# Design review: a 63-residue minibinder against a lipocalin-like domain

The surface this binder covers is a greasy patch, largely on β-strands, with charged residues around it. The target is the lipocalin-like domain-containing protein from Sphingobacterium. No binding was measured for anything described here: the structures and the effects of mutations are all computed.

Target sequence: MTLFAKLISVCFFTIFATSTQDNRLYKRWKVIADKRIFLNLDGTSHGGFKDRVDSIKSDTVFIELFQDGKFKSVDGNGTFTVFGDSIALKLPDGESPFRYKIKDDSLYLSIDNTRDDYIRREVLHAVKI

Starting binder sequence: QSELEMDIRSAADDLNFSPSDSDEEILRRFQAYKKRGPFHGYAPVDPSITDAEFLAYVRRRLA

In the starting model, the binder's Phe39, on a loop, was buried among the target's Val31, Phe62, Ile63, Leu89, Leu109 and Leu124. The binder's first helix supplied charge: Asp7 faced the target's Arg36 and Arg52, Arg9 faced Asp117, and Asp14 faced Arg115 and Arg120. Each mutant below was built on the reference, meaning the best design so far, and replaced it only if predicted to bind better.

## 1. Arg9, Asp13 and Pro38

This mutant put methionine in place of Arg9, tyrosine in place of Asp13 and phenylalanine in place of Pro38. On the helix, Arg9 formed a salt bridge with the target's Asp117 and packed on Tyr118, while Asp13 packed on Arg115 and hydrogen-bonded to Tyr118. On the loop, Pro38 packed on Leu124.

Introducing the three mutations together was predicted to lower binding to the target, so the reference stayed as it was. Phe38 reached more of the target, adding Ile56 and Val61, but Met9 held no steady contact and Tyr13 kept only Arg115. The lost charge pair with Asp117 probably cost more than the added greasy contact returned, though the mutations were not separated.

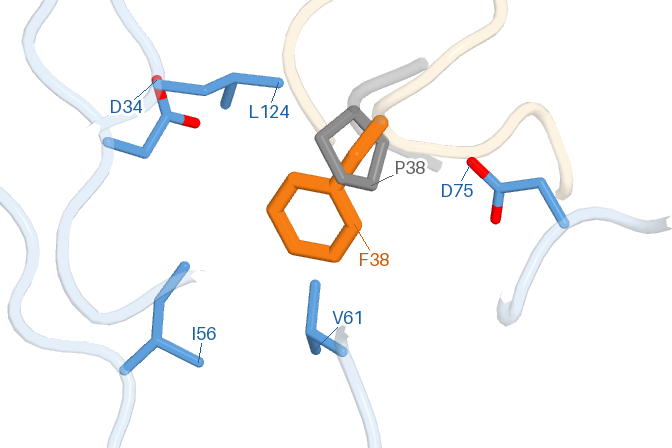
Close-up of phenylalanine in place of the binder's Pro38, with the old side chain gray, the new one orange and the target's Asp34, Ile56, Val61, Asp75 and Leu124 blue. Each close-up shows one of several predicted models, with close polar atoms joined by dashes; the description keeps to bonds found in a majority of the models.

## 2. Ser10

The single mutation was valine in place of Ser10, on the helix, where the serine hydrogen-bonded to the target's Arg120.

With valine engineered into the binder, the target was predicted to find it a tighter partner, and Val10 was carried into the reference. The hydrogen bond gave way to packing on Phe38 and Arg120. Elsewhere, Ala43 lost its packing on Arg36 and Asp46 its salt bridge with Arg52. A nonpolar side chain probably suits the aromatic Phe38 better than a small polar one.

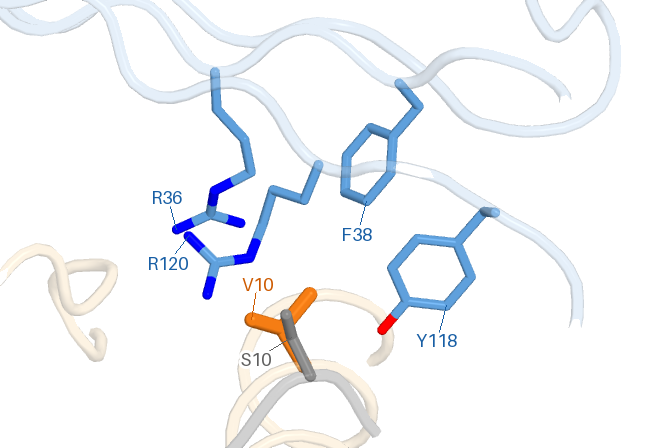
Close-up of valine in place of the binder's Ser10, near the target's Arg36, Phe38, Tyr118 and Arg120.

## 3. Gly41

Leucine took the place of Gly41, a loop residue whose backbone hydrogen-bonded to the target's Asn113.

Judged against the reference, the mutation was predicted to confer no real change in binding, and the reference was kept. Leu41 packed on Ser96 and Ile111 but gave up the bond to Asn113, and the neighboring His40 lost its backbone hydrogen bond to Ser96. Gln1 gained backbone hydrogen bonds with Gly48 and Lys50. The new greasy contact may simply have offset the lost polar ones.

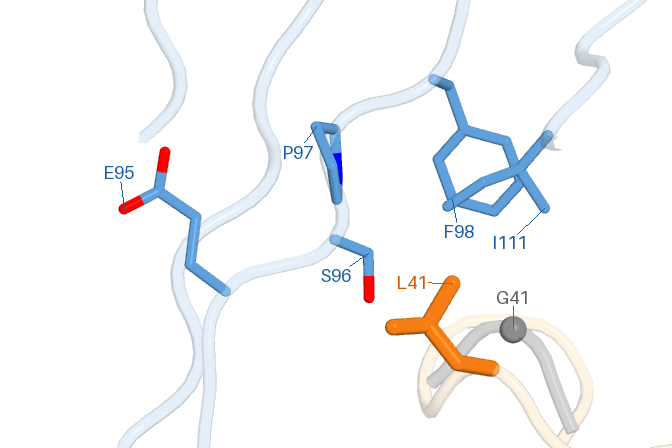
Close-up of leucine in place of the binder's Gly41, near the target's Glu95, Ser96, Pro97, Phe98 and Ile111.

## 4. Glu3, Asp14 and Phe39

Here glutamine replaced Glu3, phenylalanine replaced Asp14 and glutamine replaced Phe39. Glu3 packed on the target's Arg52, and Asp14 held salt bridges with Arg115 and Arg120. Phe39 filled the greasy pocket, with backbone hydrogen bonds to Asp75 and Ser96.

The thing to know about this trio is that it was predicted to weaken the interaction with the target severely; the reference did not change. The model could not place the mutant reliably, so its new contacts cannot be read. A polar side chain in a greasy pocket is a likely contributor, but the lost acid at position 14 may be another.

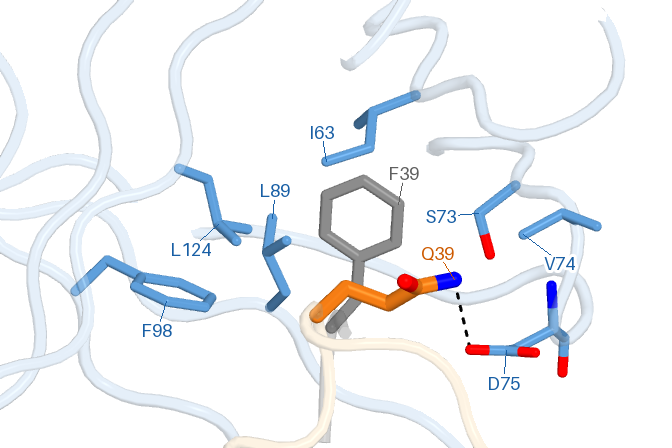
Close-up of glutamine in place of the binder's Phe39, near the target's Ile63, Ser73, Val74, Asp75, Leu89, Phe98 and Leu124.

## 5. Asp14, His40 and Ala43

This mutant carried glutamate in place of Asp14, tyrosine in place of His40 and arginine in place of Ala43. Asp14 paired with the target's Arg115 and Arg120. His40 packed on Asp75 and Leu91 and hydrogen-bonded to Asp93, with a backbone bond to Ser96. Ala43 packed on Arg120.

Introducing these mutations was predicted to lower binding to the target, and the reference stood. Glu14 kept both salt bridges. Tyr40 still packed on Asp75 and Leu91 and bonded to the backbone of Asp93, but lost the bond to Ser96. Arg43 gained a salt bridge with Asp54 while sitting close to Arg36 and Arg52. That crowding of positive charge is a plausible cost.

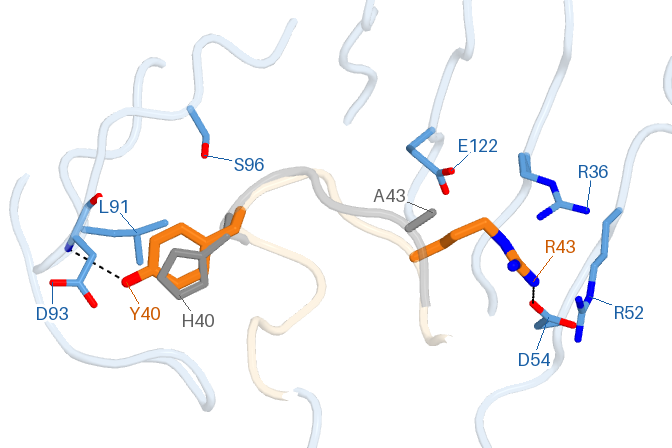
Close-up of tyrosine in place of His40 and arginine in place of Ala43 on the binder, near the target's Arg36, Arg52, Asp54, Leu91, Asp93, Ser96 and Glu122.

## 6. Asp7, Arg9 and Gly37

Asparagine replaced Asp7, tyrosine replaced Arg9 and methionine replaced Gly37. Asp7 formed salt bridges with the target's Arg36 and Arg52; Arg9 formed one with Asp117 and packed on Phe49. Gly37, on the loop, only grazed Asp75.

With all three engineered in, the target was predicted to find the binder a much looser partner, so none was kept. Asn7 was left with slight contact to the two arginines. Tyr9 packed on Phe49 and Tyr118 and hydrogen-bonded to Asp117, and Met37 packed on Asp75. The likeliest reason is that charge pairing was lost at both helix positions, and neutral side chains did not make up for it.

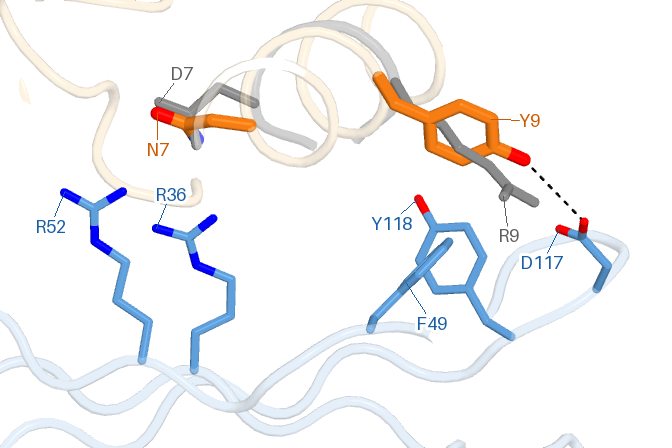
Close-up of tyrosine in place of Arg9 and asparagine in place of Asp7 on the binder, near the target's Arg36, Phe49, Arg52, Asp117 and Tyr118.

## 7. Asp14, Pro38 and Gly41

Tryptophan went in for Asp14, lysine for Pro38 and leucine for Gly41. These residues contributed, in turn, salt bridges with the target's Arg115 and Arg120, packing on Leu124, and a backbone hydrogen bond to Asn113.

Judged against the reference, this mutant was predicted to confer greatly diminished binding, and the reference was retained. No trustworthy placement emerged, so there are no new contacts to discuss. Leucine at position 41 had been neutral alone, which shifts suspicion to the other two mutations or to the combination. Tryptophan cannot replace the negative charge facing two arginines.

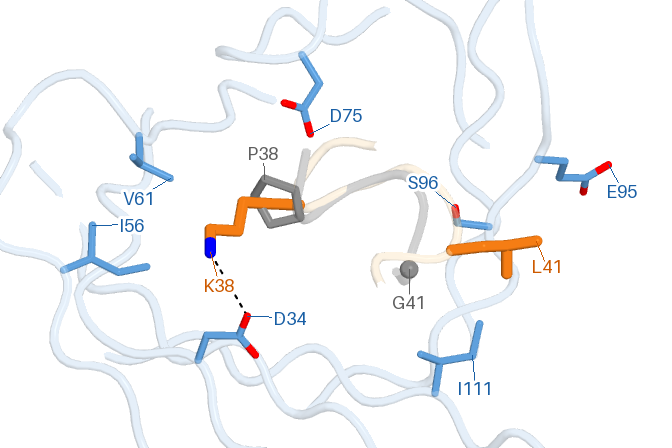
Close-up of leucine in place of Gly41 and lysine in place of Pro38 on the binder, near the target's Asp34, Ile56, Val61, Asp75, Glu95, Ser96 and Ile111.

## 8. Asp7, Gly37 and Pro44

The mutations were glutamate in place of Asp7, alanine in place of Gly37 and methionine in place of Pro44. Asp7 bridged the target's Arg36 and Arg52. The two loop residues made only light contact, Gly37 with Asp75 and Pro44 with Asp34, Arg36, Asp54 and Glu122.

The thing to know about this combination is that it was predicted to weaken the interaction with the target; the reference remained in place. Glu7 kept Arg52 but lost Arg36, and Met6 no longer packed on Phe38. Ala37 and Met44 gained backbone hydrogen bonds, to Asp75 and Arg36. The longer acid may fit this spot less well, but the mutant does not isolate it.

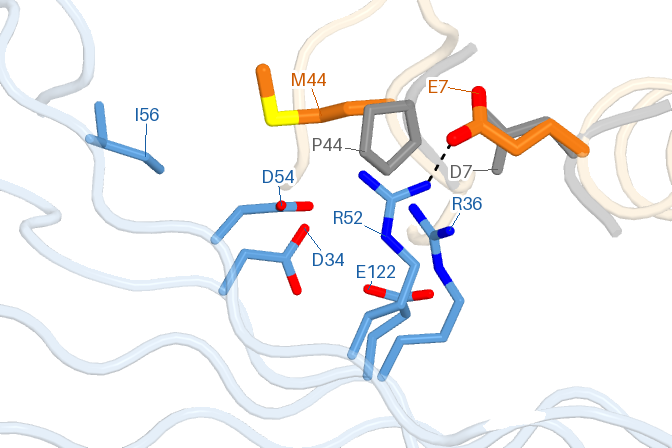
Close-up of methionine in place of Pro44 and glutamate in place of Asp7 on the binder, near the target's Asp34, Arg36, Arg52, Asp54, Ile56 and Glu122.

## 9. Pro38

Arginine alone replaced Pro38, the loop residue packed on the target's Leu124.

Introducing arginine here was predicted to leave binding to the target about intact, and proline stayed in the reference. Arg38 kept Leu124, packed on Ile56, formed a salt bridge with Asp34 and made a backbone hydrogen bond to Asp75. In exchange, His40 lost its packing on Asp75 and Gly41 its bond to Asn113. Those losses may have cancelled the benefit of the new charge pair.

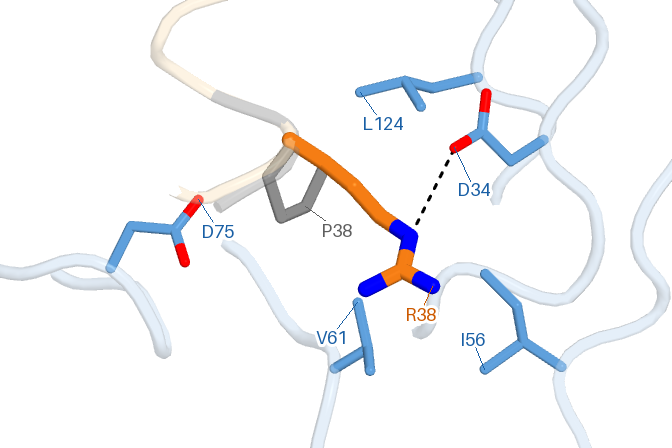
Close-up of arginine in place of the binder's Pro38, near the target's Asp34, Ile56, Val61, Asp75 and Leu124.

## 10. Arg9, His40 and Gly41

This mutant had phenylalanine in place of both Arg9 and His40, and tyrosine in place of Gly41. Arg9 paired with the target's Asp117, His40 hydrogen-bonded to Asp93, and the backbone of Gly41 bonded to Asn113.

With these mutations engineered in, the target was predicted to find the binder a looser partner, and the reference held. Phe9 packed on Phe49 and Tyr118. Phe40 spread over Phe71, Asp75, Leu89, Leu91 and Ser96, while Tyr41 made only light contact with Ser96. Phenylalanine can match neither the charge of Arg9 nor the hydrogen bond of His40, which probably outweighed the wider packing.

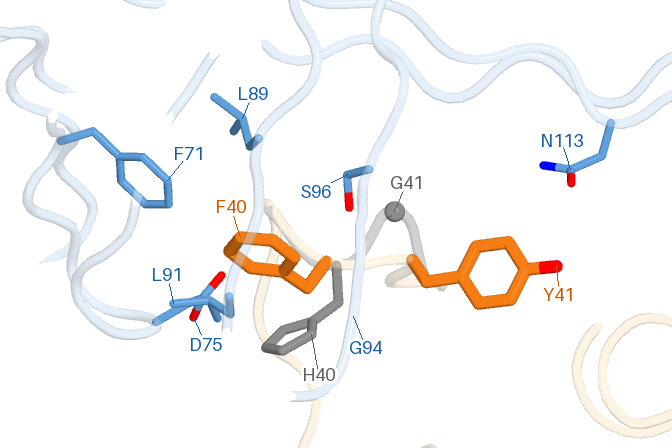
Close-up of phenylalanine in place of His40 and tyrosine in place of Gly41 on the binder, near the target's Phe71, Asp75, Leu89, Leu91, Gly94, Ser96 and Asn113.

## 11. Gln1, Met6 and Gly37

Methionine replaced Gln1, glutamine replaced Met6 and histidine replaced Gly37. Gln1, at the chain's start, had no steady contact; Met6, on the helix, packed on the target's Phe38 and Phe49; Gly37 grazed Asp75.

Judged against the reference, this mutant was predicted to confer improved binding, and all three mutations were carried forward. Met1 packed on Phe49. Gln6 kept both phenylalanines and added a side-chain hydrogen bond to the backbone of Lys50. His37 did no more than the glycine had. The gains at positions 1 and 6 are the likelier source, though their shares are unknown.

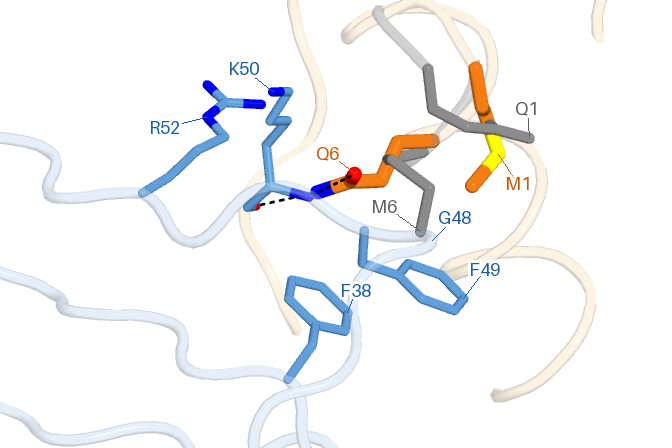
Close-up of glutamine in place of Met6 and methionine in place of Gln1 on the binder, near the target's Phe38, Gly48, Phe49, Lys50 and Arg52.

## 12. Arg36, Phe39 and Pro44

Glutamine replaced the binder's Arg36, tyrosine replaced Phe39 and aspartate replaced Pro44. The binder's Arg36 packed on the target's Ile56, Phe39 filled the greasy pocket, and Pro44 packed on the target's Asp34 and Arg36.

The thing to know about this set is that it was predicted to weaken the interaction with the target, leaving the reference unchanged. Gln36 lost its contact. Tyr39 packed only on Phe98 and Leu124, keeping the backbone bond to Ser96. Asp44 gained a salt bridge with Arg52 but sat near the like-charged Asp34. Tyrosine's added polar group probably suits the pocket poorly, although the other changes may share the cost.

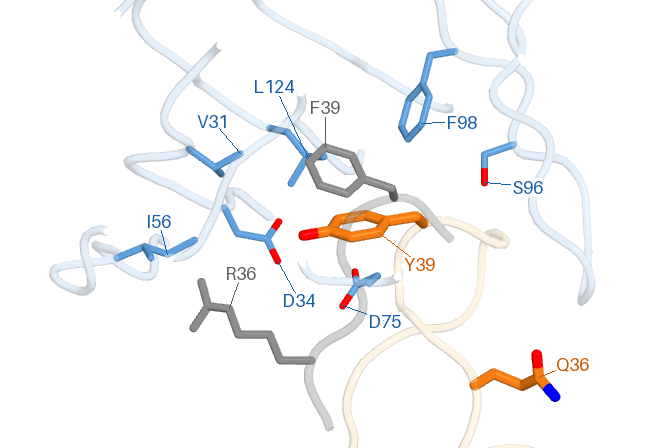
Close-up of tyrosine in place of Phe39 and glutamine in place of Arg36 on the binder, near the target's Val31, Asp34, Ile56, Asp75, Ser96, Phe98 and Leu124.

## 13. Glu3

Phenylalanine alone replaced Glu3, a helix residue in slight contact with the target's Arg52.

Introducing it was predicted to leave binding to the target essentially intact, and glutamate was kept. Phe3 packed on Lys50 and Arg52. The extra contact may have been offset by the loss of a negative charge beside two positive residues.

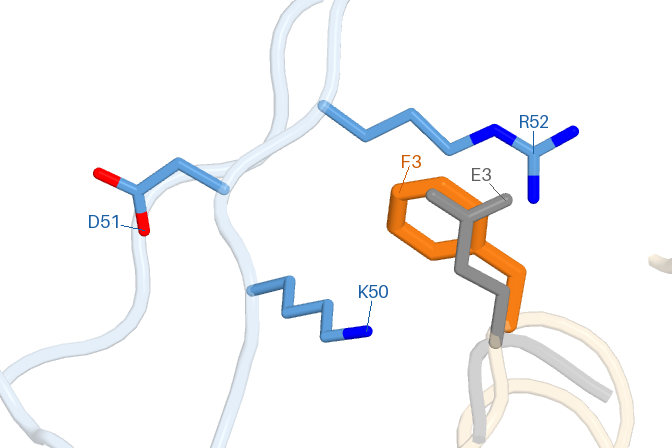
Close-up of phenylalanine in place of the binder's Glu3, near the target's Lys50, Asp51 and Arg52.

## 14. Glu3, Asp14 and Phe39

Serine replaced Glu3, glutamate replaced Asp14 and asparagine replaced Phe39. Glu3 lightly touched the target's Arg52, Asp14 paired with Arg115 and Arg120, and Phe39 occupied the pocket.

With these mutations engineered in, the target was predicted to find the binder a far looser partner, so the reference was kept. The binder moved on the surface. Ser3 and Asn39 had no steady contact, and Glu14 kept only Arg120. Gln6, Pro38 and His40 each lost packing, while Val10 gained Phe49. Losing the large greasy side chain at position 39 is a probable cause of the shift, but not a proven one.

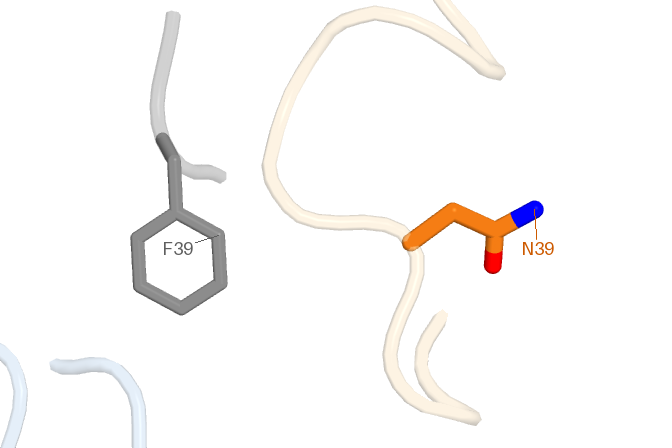
Close-up of asparagine in place of the binder's Phe39, with the old binder laid onto the new pose and no target residue close enough to be drawn.

## 15. Arg36, Phe39 and Ala43

Valine replaced the binder's Arg36, asparagine replaced Phe39 and isoleucine replaced Ala43. Before the change, Arg36 packed on the target's Ile56, Phe39 sat in the pocket, and Ala43 packed on Arg120.

Judged against the reference, the mutant was predicted to confer diminished binding, and nothing was carried forward. The binder again shifted. Asn39 packed on Val74 alone, Val36 touched nothing steadily, and Ile43 made a backbone hydrogen bond to Arg52. His40 lost Leu91 and its bond to Asp93. Small, polar asparagine probably could not fill the pocket, though the mutations remain unseparated.

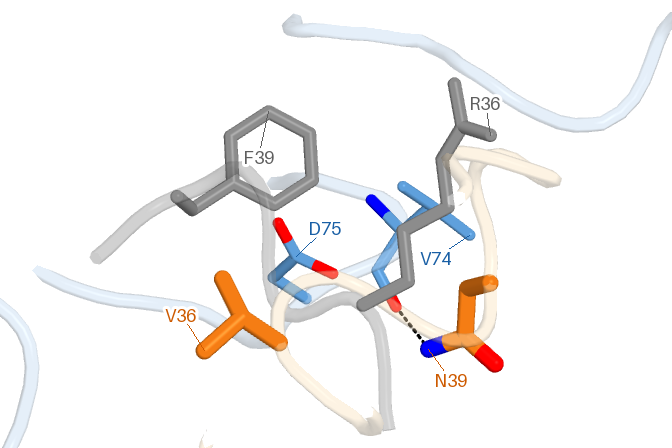
Close-up of asparagine in place of Phe39 and valine in place of Arg36 on the binder, with the old binder laid onto the new pose near the target's Val74 and Asp75.

## 16. Asp21, His37 and Tyr42

Threonine replaced Asp21, glycine replaced His37 and serine replaced Tyr42. Asp21 lay on a loop without steady contact to the target; His37 and Tyr42 only brushed Asp75 and Arg120.

The thing to know about this trio is that it was predicted to strengthen the interaction with the target, and all three mutations entered the reference. Thr21 still made no steady contact, Gly37 restored the original residue, and Ser42 lightly touched Arg120 and Glu122. Pro44 lost its packing on Asp34. These contacts do not explain the gain.

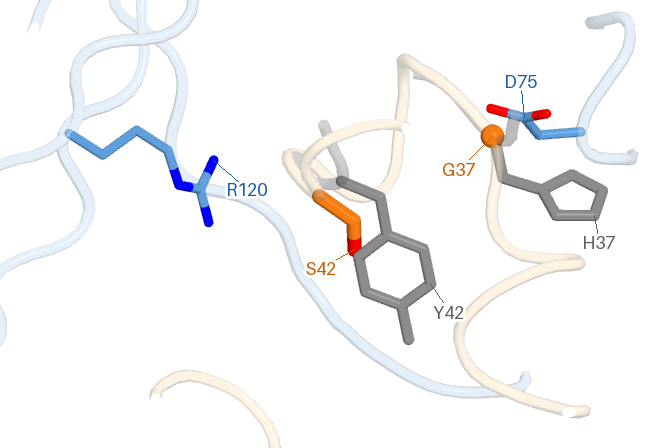
Close-up of serine in place of Tyr42 and glycine in place of His37 on the binder, near the target's Asp75 and Arg120.

## The best design

This last mutant was the overall best, predicted to bind far better than the starting design. It differs from the start by Met1, Gln6, Val10, Thr21 and Ser42.

Best binder sequence: MSELEQDIRVAADDLNFSPSTSDEEILRRFQAYKKRGPFHGSAPVDPSITDAEFLAYVRRRLA

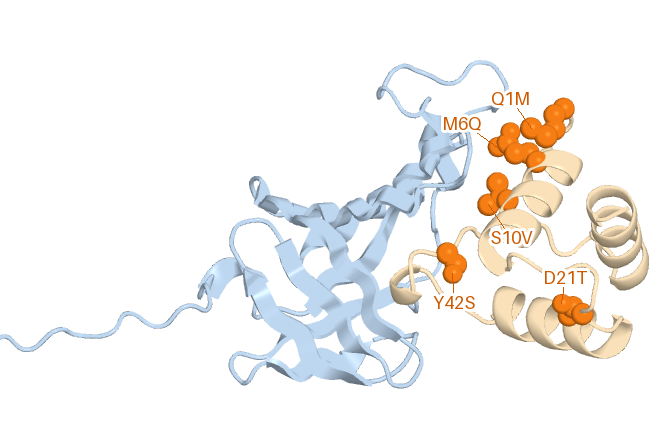
The whole complex, with the target pale blue, the binder pale orange and the side chains that differ from the start shown as orange spheres.

## What this target wants from a binder

The predictions favor a large, purely greasy side chain at position 39, in the pocket lined by the target's Val31, Phe62, Ile63, Leu89, Leu109 and Leu124. Glutamine, asparagine and tyrosine there all appeared in weaker mutants, though never alone.

Around the pocket, they favor matched charge: acids at 7 and 14 facing the target's arginines, and arginine at 9 facing Asp117. Every mutant that neutralized one of these was predicted weaker, always alongside other mutations. Aspartate is the safer acid, since glutamate at either position also appeared only in weaker mutants. Asp13 and His40 look worth keeping for their hydrogen bonds, on thinner evidence.

Valine at 10, against Phe38, has the clearest support, having been tested alone. Methionine at 1 and glutamine at 6 are favored as part of a set. Positions 3, 38 and 41 look tolerant: phenylalanine, arginine and leucine, respectively, changed little when tried alone. At 43, the predictions favor small alanine; arginine and isoleucine came only in weaker mutants. The main things to avoid are polar groups in the pocket, lost charge on the helix, and positive charge crowded against the target's Arg36 and Arg52.